# Side-chain replacements in a minibinder for a DUF6290 family protein

The target is a DUF6290 family protein from Leuconostoc.

Target sequence: MTKTLHVRLSDDDYEQIKIYAEFDHMSLSDYVRKTALHQNLDTNLYERIIYHTTTIASFDIFTVKEALAGEWETFSRAQKVTIGKRFAKQITDNNKRGLDKIVFVTTPKNKPQRYQFIG

Starting binder sequence: SEEARLAKKEFMRKMRKYKEELDKAQESGNLKLAAKIIKAIAKEAEEYLEAKEAREEREEEEEQQ

Predicted starting complex, target first:
């Protein structure tokens, strides 16, 4: 049995949610449902960055902004901060465990965090 | 510049060696070794970027004179 939920959204919130849904190749409704159920949000963003990095030449050094080129300008400042923090945490954790082909590169405080694709 | 070209060539040579070692360690399940190799790669990349940025800053100053 299917139930319907009605939600009022500001224009900014609607566009923001639409962008995230497009990232995950979902309808708006599917994205809202999965997000409310805490399903796969961080994994989908990480996988999208990984997908873009497979088009980068081996041993290239990149930032998250570069890996999401074209789409980066559609994100709010808060979204950009969240994306950057989540990716850094995932890569740092994986690197400590000897996993993955993206390496966390020590970066000066005044520059965006840099990564290297070793694949 | 010739300096930049040679630096990149040497960096890529080192990265190819590291990639081969990392692949072997991960495929064999030696994740402690893989983590050490990842750390070495990160240090090498940091050194390469620092040298590259210093060279570019020097060349920019020379162009403004």
């Amino acid at each position: 049995m299917t139930k319907t939920l009605h939600v009022r959204l500001s224009d900014d919130d609607y566009e923001q949610i639409k962008i995230y849904a497009e990232f995950d190749h979902m309808s708006l409704s599917d994205y809202v449902r999965k997000t409310a159920l805490h399903q796969n949000l961080d994994t989908n963003l990480y996988e999208r960055i990984i997908y873009h990095t497979t088009t980068i030449a081996s041993f290239d050094i990149f930032t998250v902004k570069e890996a999401l080129a074209g789409e980066w300008e559609t994100f709010s400042r808060a979204q950009k901060v969240t994306i950057g923090k989540r990716f850094a945490k995932q890569i740092t954790d994986n690197n400590k465990r000897g996993l993955d082909k993206i390496v966390f590169v020590t970066t000066p405080k005044n520059k965006p965090q840099r990564y290297q694709f070793i694949g | 510049s010739e300096e930049a070209r040679l630096a990149k060539k040497e960096f890529m040579r080192k990265m190819r060696k590291y990639k081969e070692e990392l692949d072997k360690a991960q495929e064999s399940g030696n994740l402690k070794l893989a983590a050490k190799i990842i750390k070495a790669i990160a240090k090498e990349a940091e050194e390469y970027l620092e040298a590259k940025e210093a060279r570019e800053e020097r060349e920019e100053e020379e162009e403004q004179q």

All structures and effects on binding described here come from computation, not from experiment.

## What do threonine in place of the binder's Asp23, phenylalanine in place of Leu31 and glycine in place of Ala34 do?

Result: Affinity is expected to fall sharply, so the starting design remains the reference. The original residues, in order, form a salt bridge with target Lys101 and touch Leu99 and Gly98 in the same loop. Threonine lacks the charge and glycine can destabilize a helix, but the variant cannot be placed reliably, leaving the cause open.

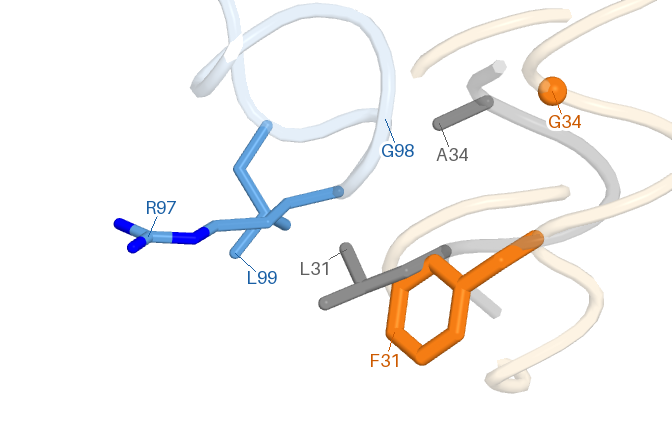
Phenylalanine in place of Leu31 and glycine in place of Ala34 near target Arg97, Gly98 and Leu99, with old side chains gray, new ones orange and target residues blue. Each close-up shows one of several predicted models, with close polar atoms joined by dashes; the description keeps to bonds found in a majority of the models.

## How does the binder fare with phenylalanine in place of Lys8 and lysine in place of Glu20?

Result: The pair is expected to enhance affinity, and this variant becomes the reference. Neither first-helix position touches the target consistently, before or after. Binder Lys19 gains a hydrogen bond to the backbone of target Gly119, so the benefit may be indirect.

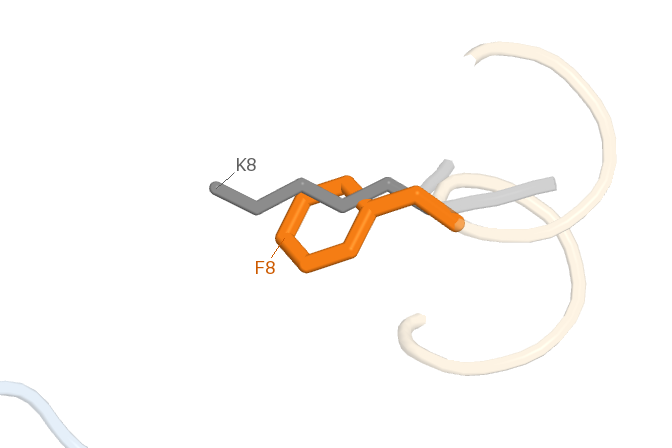
Phenylalanine in place of Lys8, with no target residue close enough to draw.

## What about glutamate in place of Leu31 and valine in place of Ile41?

Result: A large reduction in affinity is expected. In the reference, these second-helix residues make nonpolar contacts, Leu31 with target Leu99 and Ile41 with target Val103 and Ile118. Adding charge at one and shortening the other could weaken both, though the variant's binding geometry is uncertain.

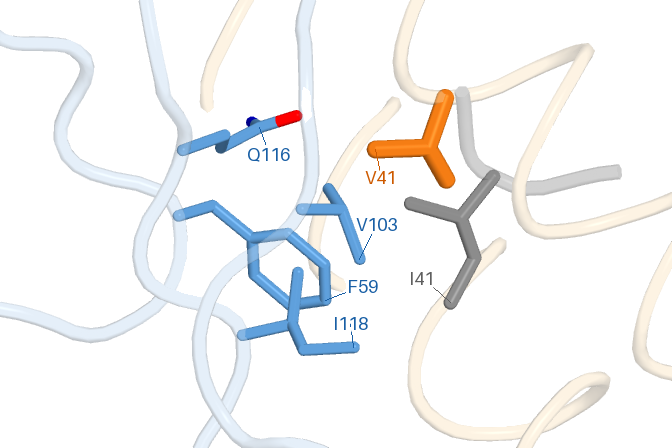
Valine in place of Ile41, near target Phe59, Val103, Gln116 and Ile118.

## What does aspartate in place of Glu53 do?

Result: This replacement is expected to reduce affinity greatly. Binder Glu53, on the second helix, lies against target Lys111 and forms a salt bridge with Arg114. Aspartate keeps the charge on a shorter side chain, but no dependable arrangement emerges, so the contacts cannot explain the loss.

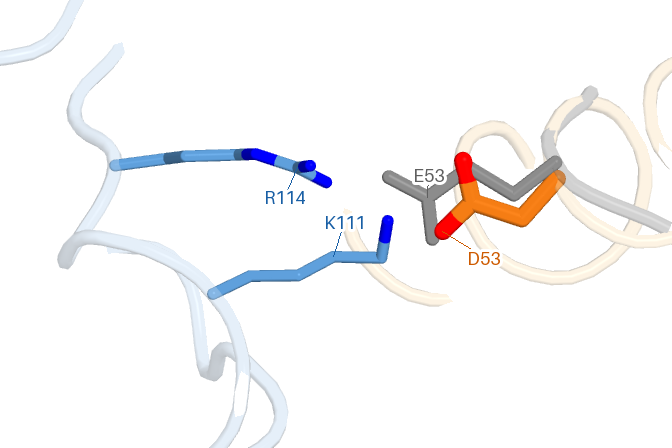
Aspartate in place of Glu53 near target Lys111 and Arg114, with the variant laid onto the reference pose.

## What follows from leucine in place of Met12, glutamine in place of Lys19 and glutamine in place of Glu46?

Result: Together they are expected to reduce affinity. Binder Leu12 still meets target Phe59, and Gln46 still meets Thr106. Gln19 removes a positive charge near target Lys101 and adds a hydrogen bond to the Ile118 backbone, but loses packing against Gly119. Binder Glu53 also loses its packing against target Lys111. The lost packing may outweigh the gains.

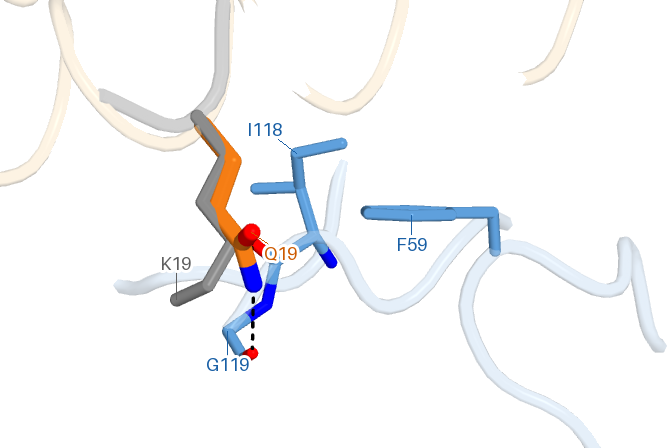
Glutamine in place of Lys19, near target Phe59, Ile118 and Gly119.

## What does tyrosine in place of Phe11 change?

Result: Tyrosine is expected to enhance affinity and is carried into the new reference. The ring, on the first helix, still rests against target Ile61, while the added hydroxyl hydrogen-bonds to Gln116. Binder Met15 also gains contact with target Ile118. The likely advantage is a polar bond added without sacrificing the aromatic ring.

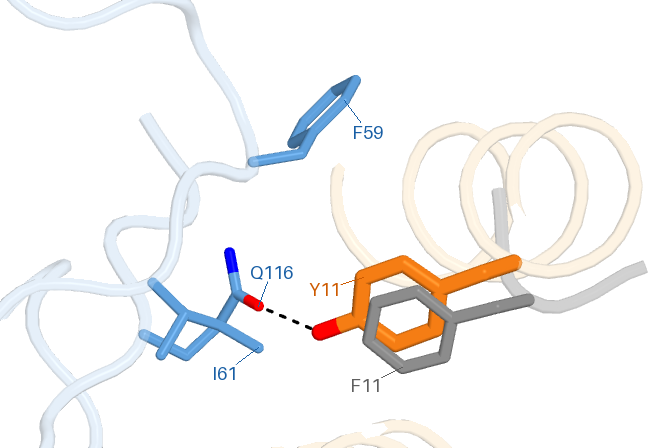
Tyrosine in place of Phe11, near target Phe59, Ile61 and Gln116.

## How do serine in place of Met15 and tyrosine in place of Leu49 fare?

Result: Expected affinity drops steeply. Binder Ser15 keeps target Phe59 but loses Ile118, and Tyr49 keeps Ile61 but loses Arg114. Binder Leu22 now reaches Ile118, yet Tyr11, Ala45 and Glu53 lose their packing against target Ile61, Val105 and Lys111, respectively. Shrinking one side chain while enlarging another probably disturbs the fit of both helices.

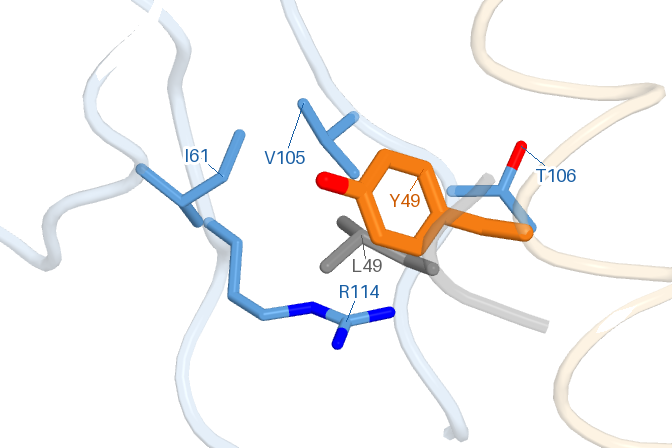
Tyrosine in place of Leu49, near target Ile61, Val105, Thr106 and Arg114.

## What happens with serine in place of Phe8, aspartate in place of Glu53 and alanine in place of Glu60?

Result: The combination is expected to enhance affinity, and all three enter the reference. Binder positions 8 and 60 make no lasting target contact in either design. Asp53 still touches target Lys111 and pairs with Arg114, though the salt bridge to Lys111 is gone. Binder Tyr11 and Met15 gain packing against target Gln116, which may help. Since aspartate alone fared badly in an earlier reference, its effect seems to depend on the surrounding sequence.

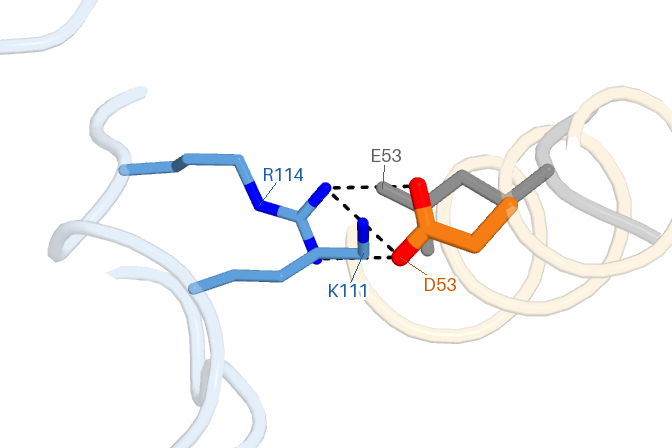
Aspartate in place of Glu53, near target Lys111 and Arg114.

## What about asparagine in place of Asp23, alanine in place of Glu46 and glutamine in place of Leu49?

Result: This variant is expected to have much lower affinity, and its position on the target is unresolved. Asparagine cannot keep the salt bridge to target Lys101, alanine offers Thr106 less surface, and glutamine puts a polar group where leucine met Ile61 and Arg114. Any of these could contribute.

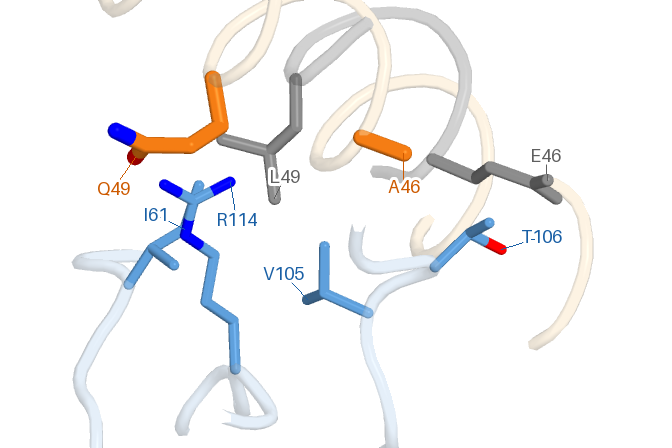
Glutamine in place of Leu49 and alanine in place of Glu46, near target Ile61, Val105, Thr106 and Arg114.

## What do histidine in place of Gln26 and glutamate in place of Ala35 do?

Result: They are expected to reduce affinity severely. Binder Gln26 hydrogen-bonds to target Lys101 and the backbone of Gly98 and Asp100, while Ala35 only grazes Asn95, Lys96 and Gly98. A rigid ring may not reproduce glutamine's bonds, and glutamate may crowd the site, but no trustworthy model of the complex is available to check.

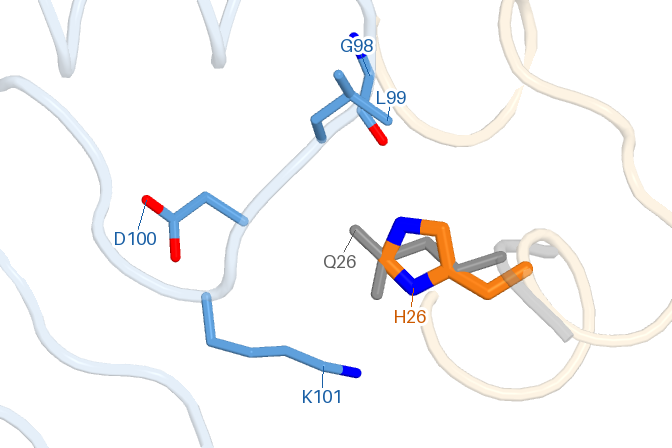
Histidine in place of Gln26 near target Gly98, Leu99, Asp100 and Lys101, with the variant laid onto the reference pose.

## What comes of serine in place of Met15, valine in place of Gln26 and glutamate in place of Asp53?

Result: A major loss of affinity is expected, with no clear binding arrangement. Serine is probably too small to span target Phe59, Gln116 and Ile118 as methionine does, and valine's side chain cannot hydrogen-bond to the target loop. Glutamate served at position 53 in earlier references, making it the less likely cause.

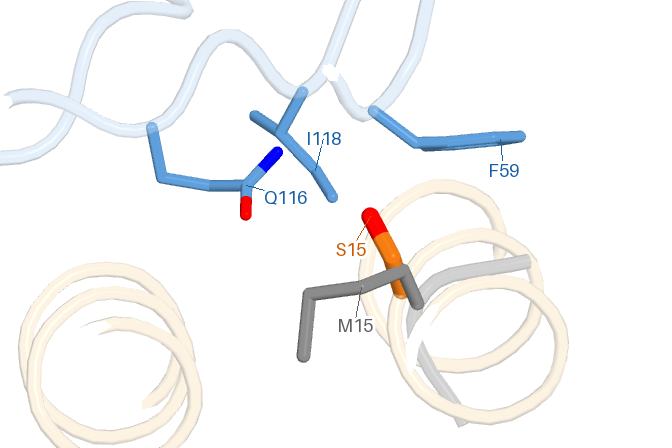
Serine in place of Met15 near target Phe59, Gln116 and Ile118, with the variant laid onto the reference pose.

## What is the effect of leucine in place of Ile41?

Result: Leucine is expected to reduce affinity. It touches target Val103 and Ile118 just as isoleucine does, but binder Tyr11 loses its packing against target Gln116. The different branching may subtly shift neighboring side chains, suggesting that shape matters here as well as hydrophobicity.

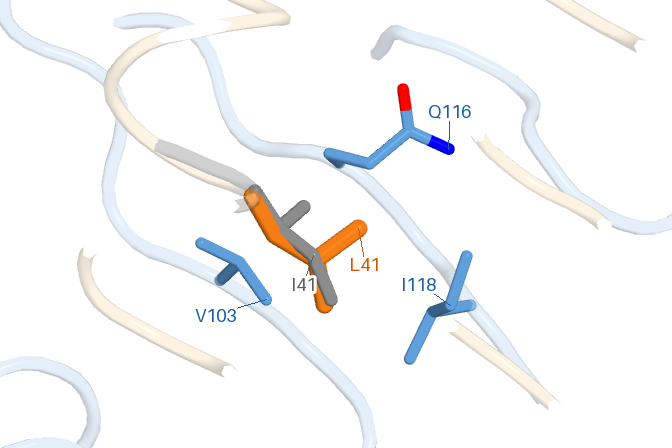
Leucine in place of Ile41, near target Val103, Gln116 and Ile118.

## How does arginine in place of Asp53 fare?

Result: Affinity is expected to decline greatly. Binder Asp53 sits by two positive target residues, Lys111 and Arg114, and forms a salt bridge with the latter. Arginine would plausibly turn that attraction into repulsion, although the variant's placement is too uncertain to show this.

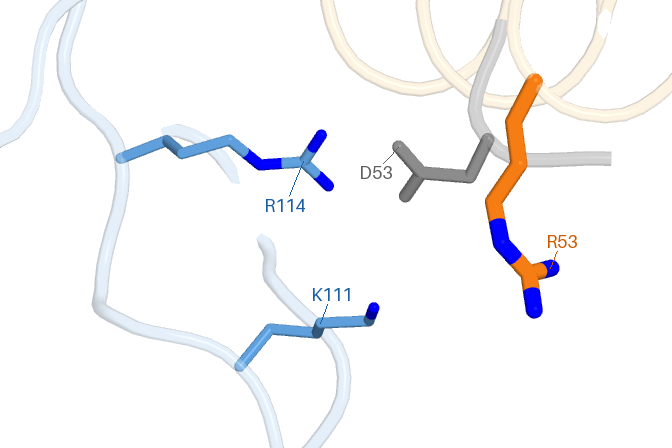
Arginine in place of Asp53, near target Lys111 and Arg114.

## What happens with glutamate in place of Asp23 and lysine in place of Ala34?

Result: The pair is expected to reduce affinity substantially. Binder Lys34 forms a salt bridge with target Asp100 and a hydrogen bond to the Gly98 backbone, but Glu23 loses the salt bridge to Lys101. The binder shifts: its Tyr11 gains a hydrogen bond to target Asp60 but loses packing against Gln116, and its Met15 leaves Gln116 and Ile118. The new bonds apparently do not make up for these losses.

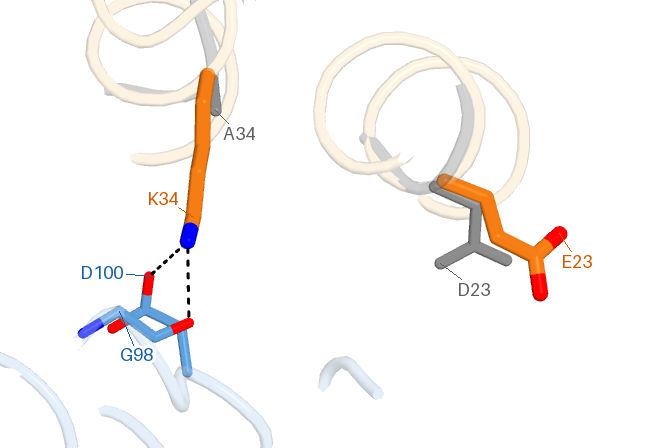
Lysine in place of Ala34 and glutamate in place of Asp23 near target Gly98 and Asp100, with the old binder laid onto the new pose.

## What about lysine in place of Tyr11, leucine in place of Met12 and leucine in place of Ile41?

Result: Far weaker binding is expected, and the complex cannot be modelled with confidence. Lysine removes the ring and hydroxyl that engage target Gln116. Leu41 was already unfavorable alone, and Leu12 alters a residue touching target Phe59, so the loss cannot be pinned on one replacement.

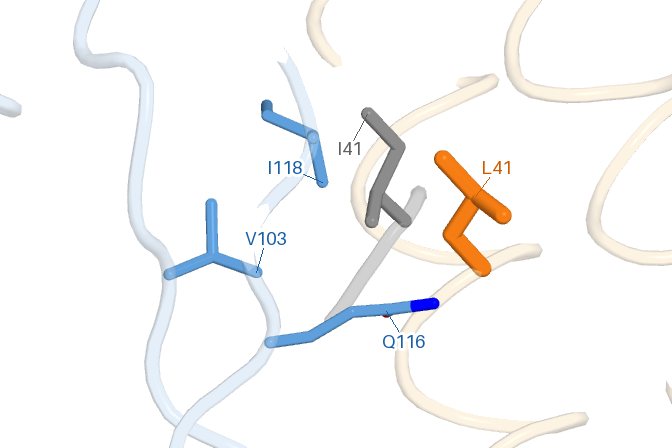
Leucine in place of Ile41, near target Val103, Gln116 and Ile118.

## What does threonine in place of Arg16 do?

Result: Threonine is expected to reduce affinity by a wide margin. Binder Arg16, on the first helix, lies against target Phe59, which the shorter threonine hardly reaches. Arginine's long side chain probably helps cover that aromatic ring.

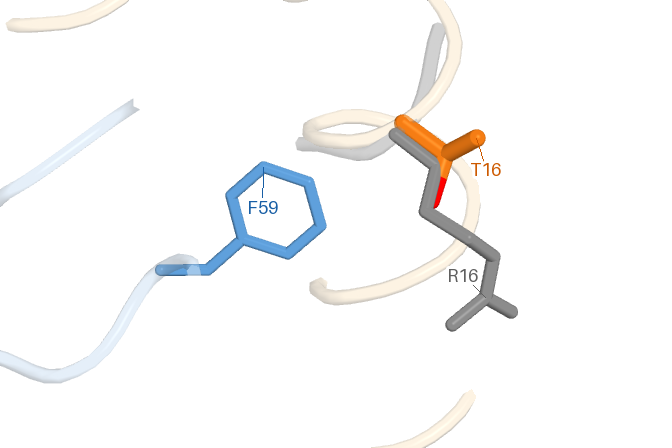
Threonine in place of Arg16, near target Phe59.

## Which design ranks best, and what does this target want?

The best design carries serine in place of Lys8, tyrosine in place of Phe11, lysine in place of Glu20, aspartate in place of Glu53 and alanine in place of Glu60. Its interface is confidently modelled, and its expected affinity is far above the starting design's.

Final binder sequence: SEEARLASKEYMRKMRKYKKELDKAQESGNLKLAAKIIKAIAKEAEEYLEAKDAREEREAEEEQQ

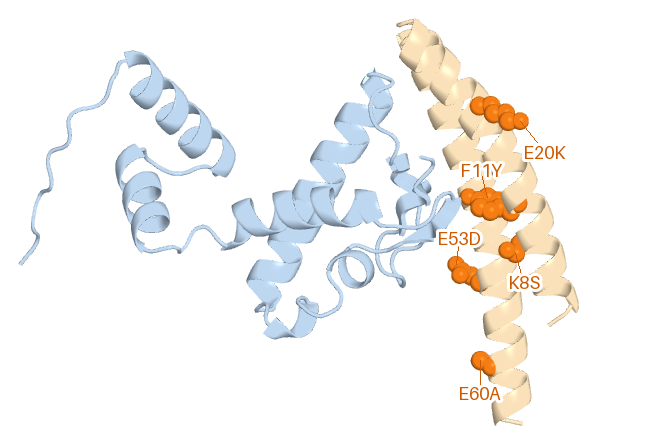
The whole final complex, with the target pale blue, the binder pale orange and side chains that differ from the start as orange spheres.

On the binder's first helix, the predictions favor long side chains around target Phe59 and Ile118, supplied by Met12, Met15, Arg16 and Lys19, and a tyrosine at position 11 that hydrogen-bonds to target Gln116. Binder Asp23 and Gln26 hold the target loop around Lys101 through charge and hydrogen bonds.

On the second helix, they favor nonpolar Leu31, Ala34, Ile38, Ile41, Ala45 and Leu49 against target Leu99, Gly98, Val103, Ile118, Val105 and Ile61. Binder Glu46 meets target Thr106, and an acidic residue at position 53 faces target Lys111 and Arg114, its preferred length depending on context.

The predictions argue against shortening Arg16, changing the branching of Ile41 or putting a positive charge at position 53. Variants altering Met15, Asp23, Gln26, Leu31, Ala34 or Leu49 also fare poorly, though each of those replacements appears only in combination.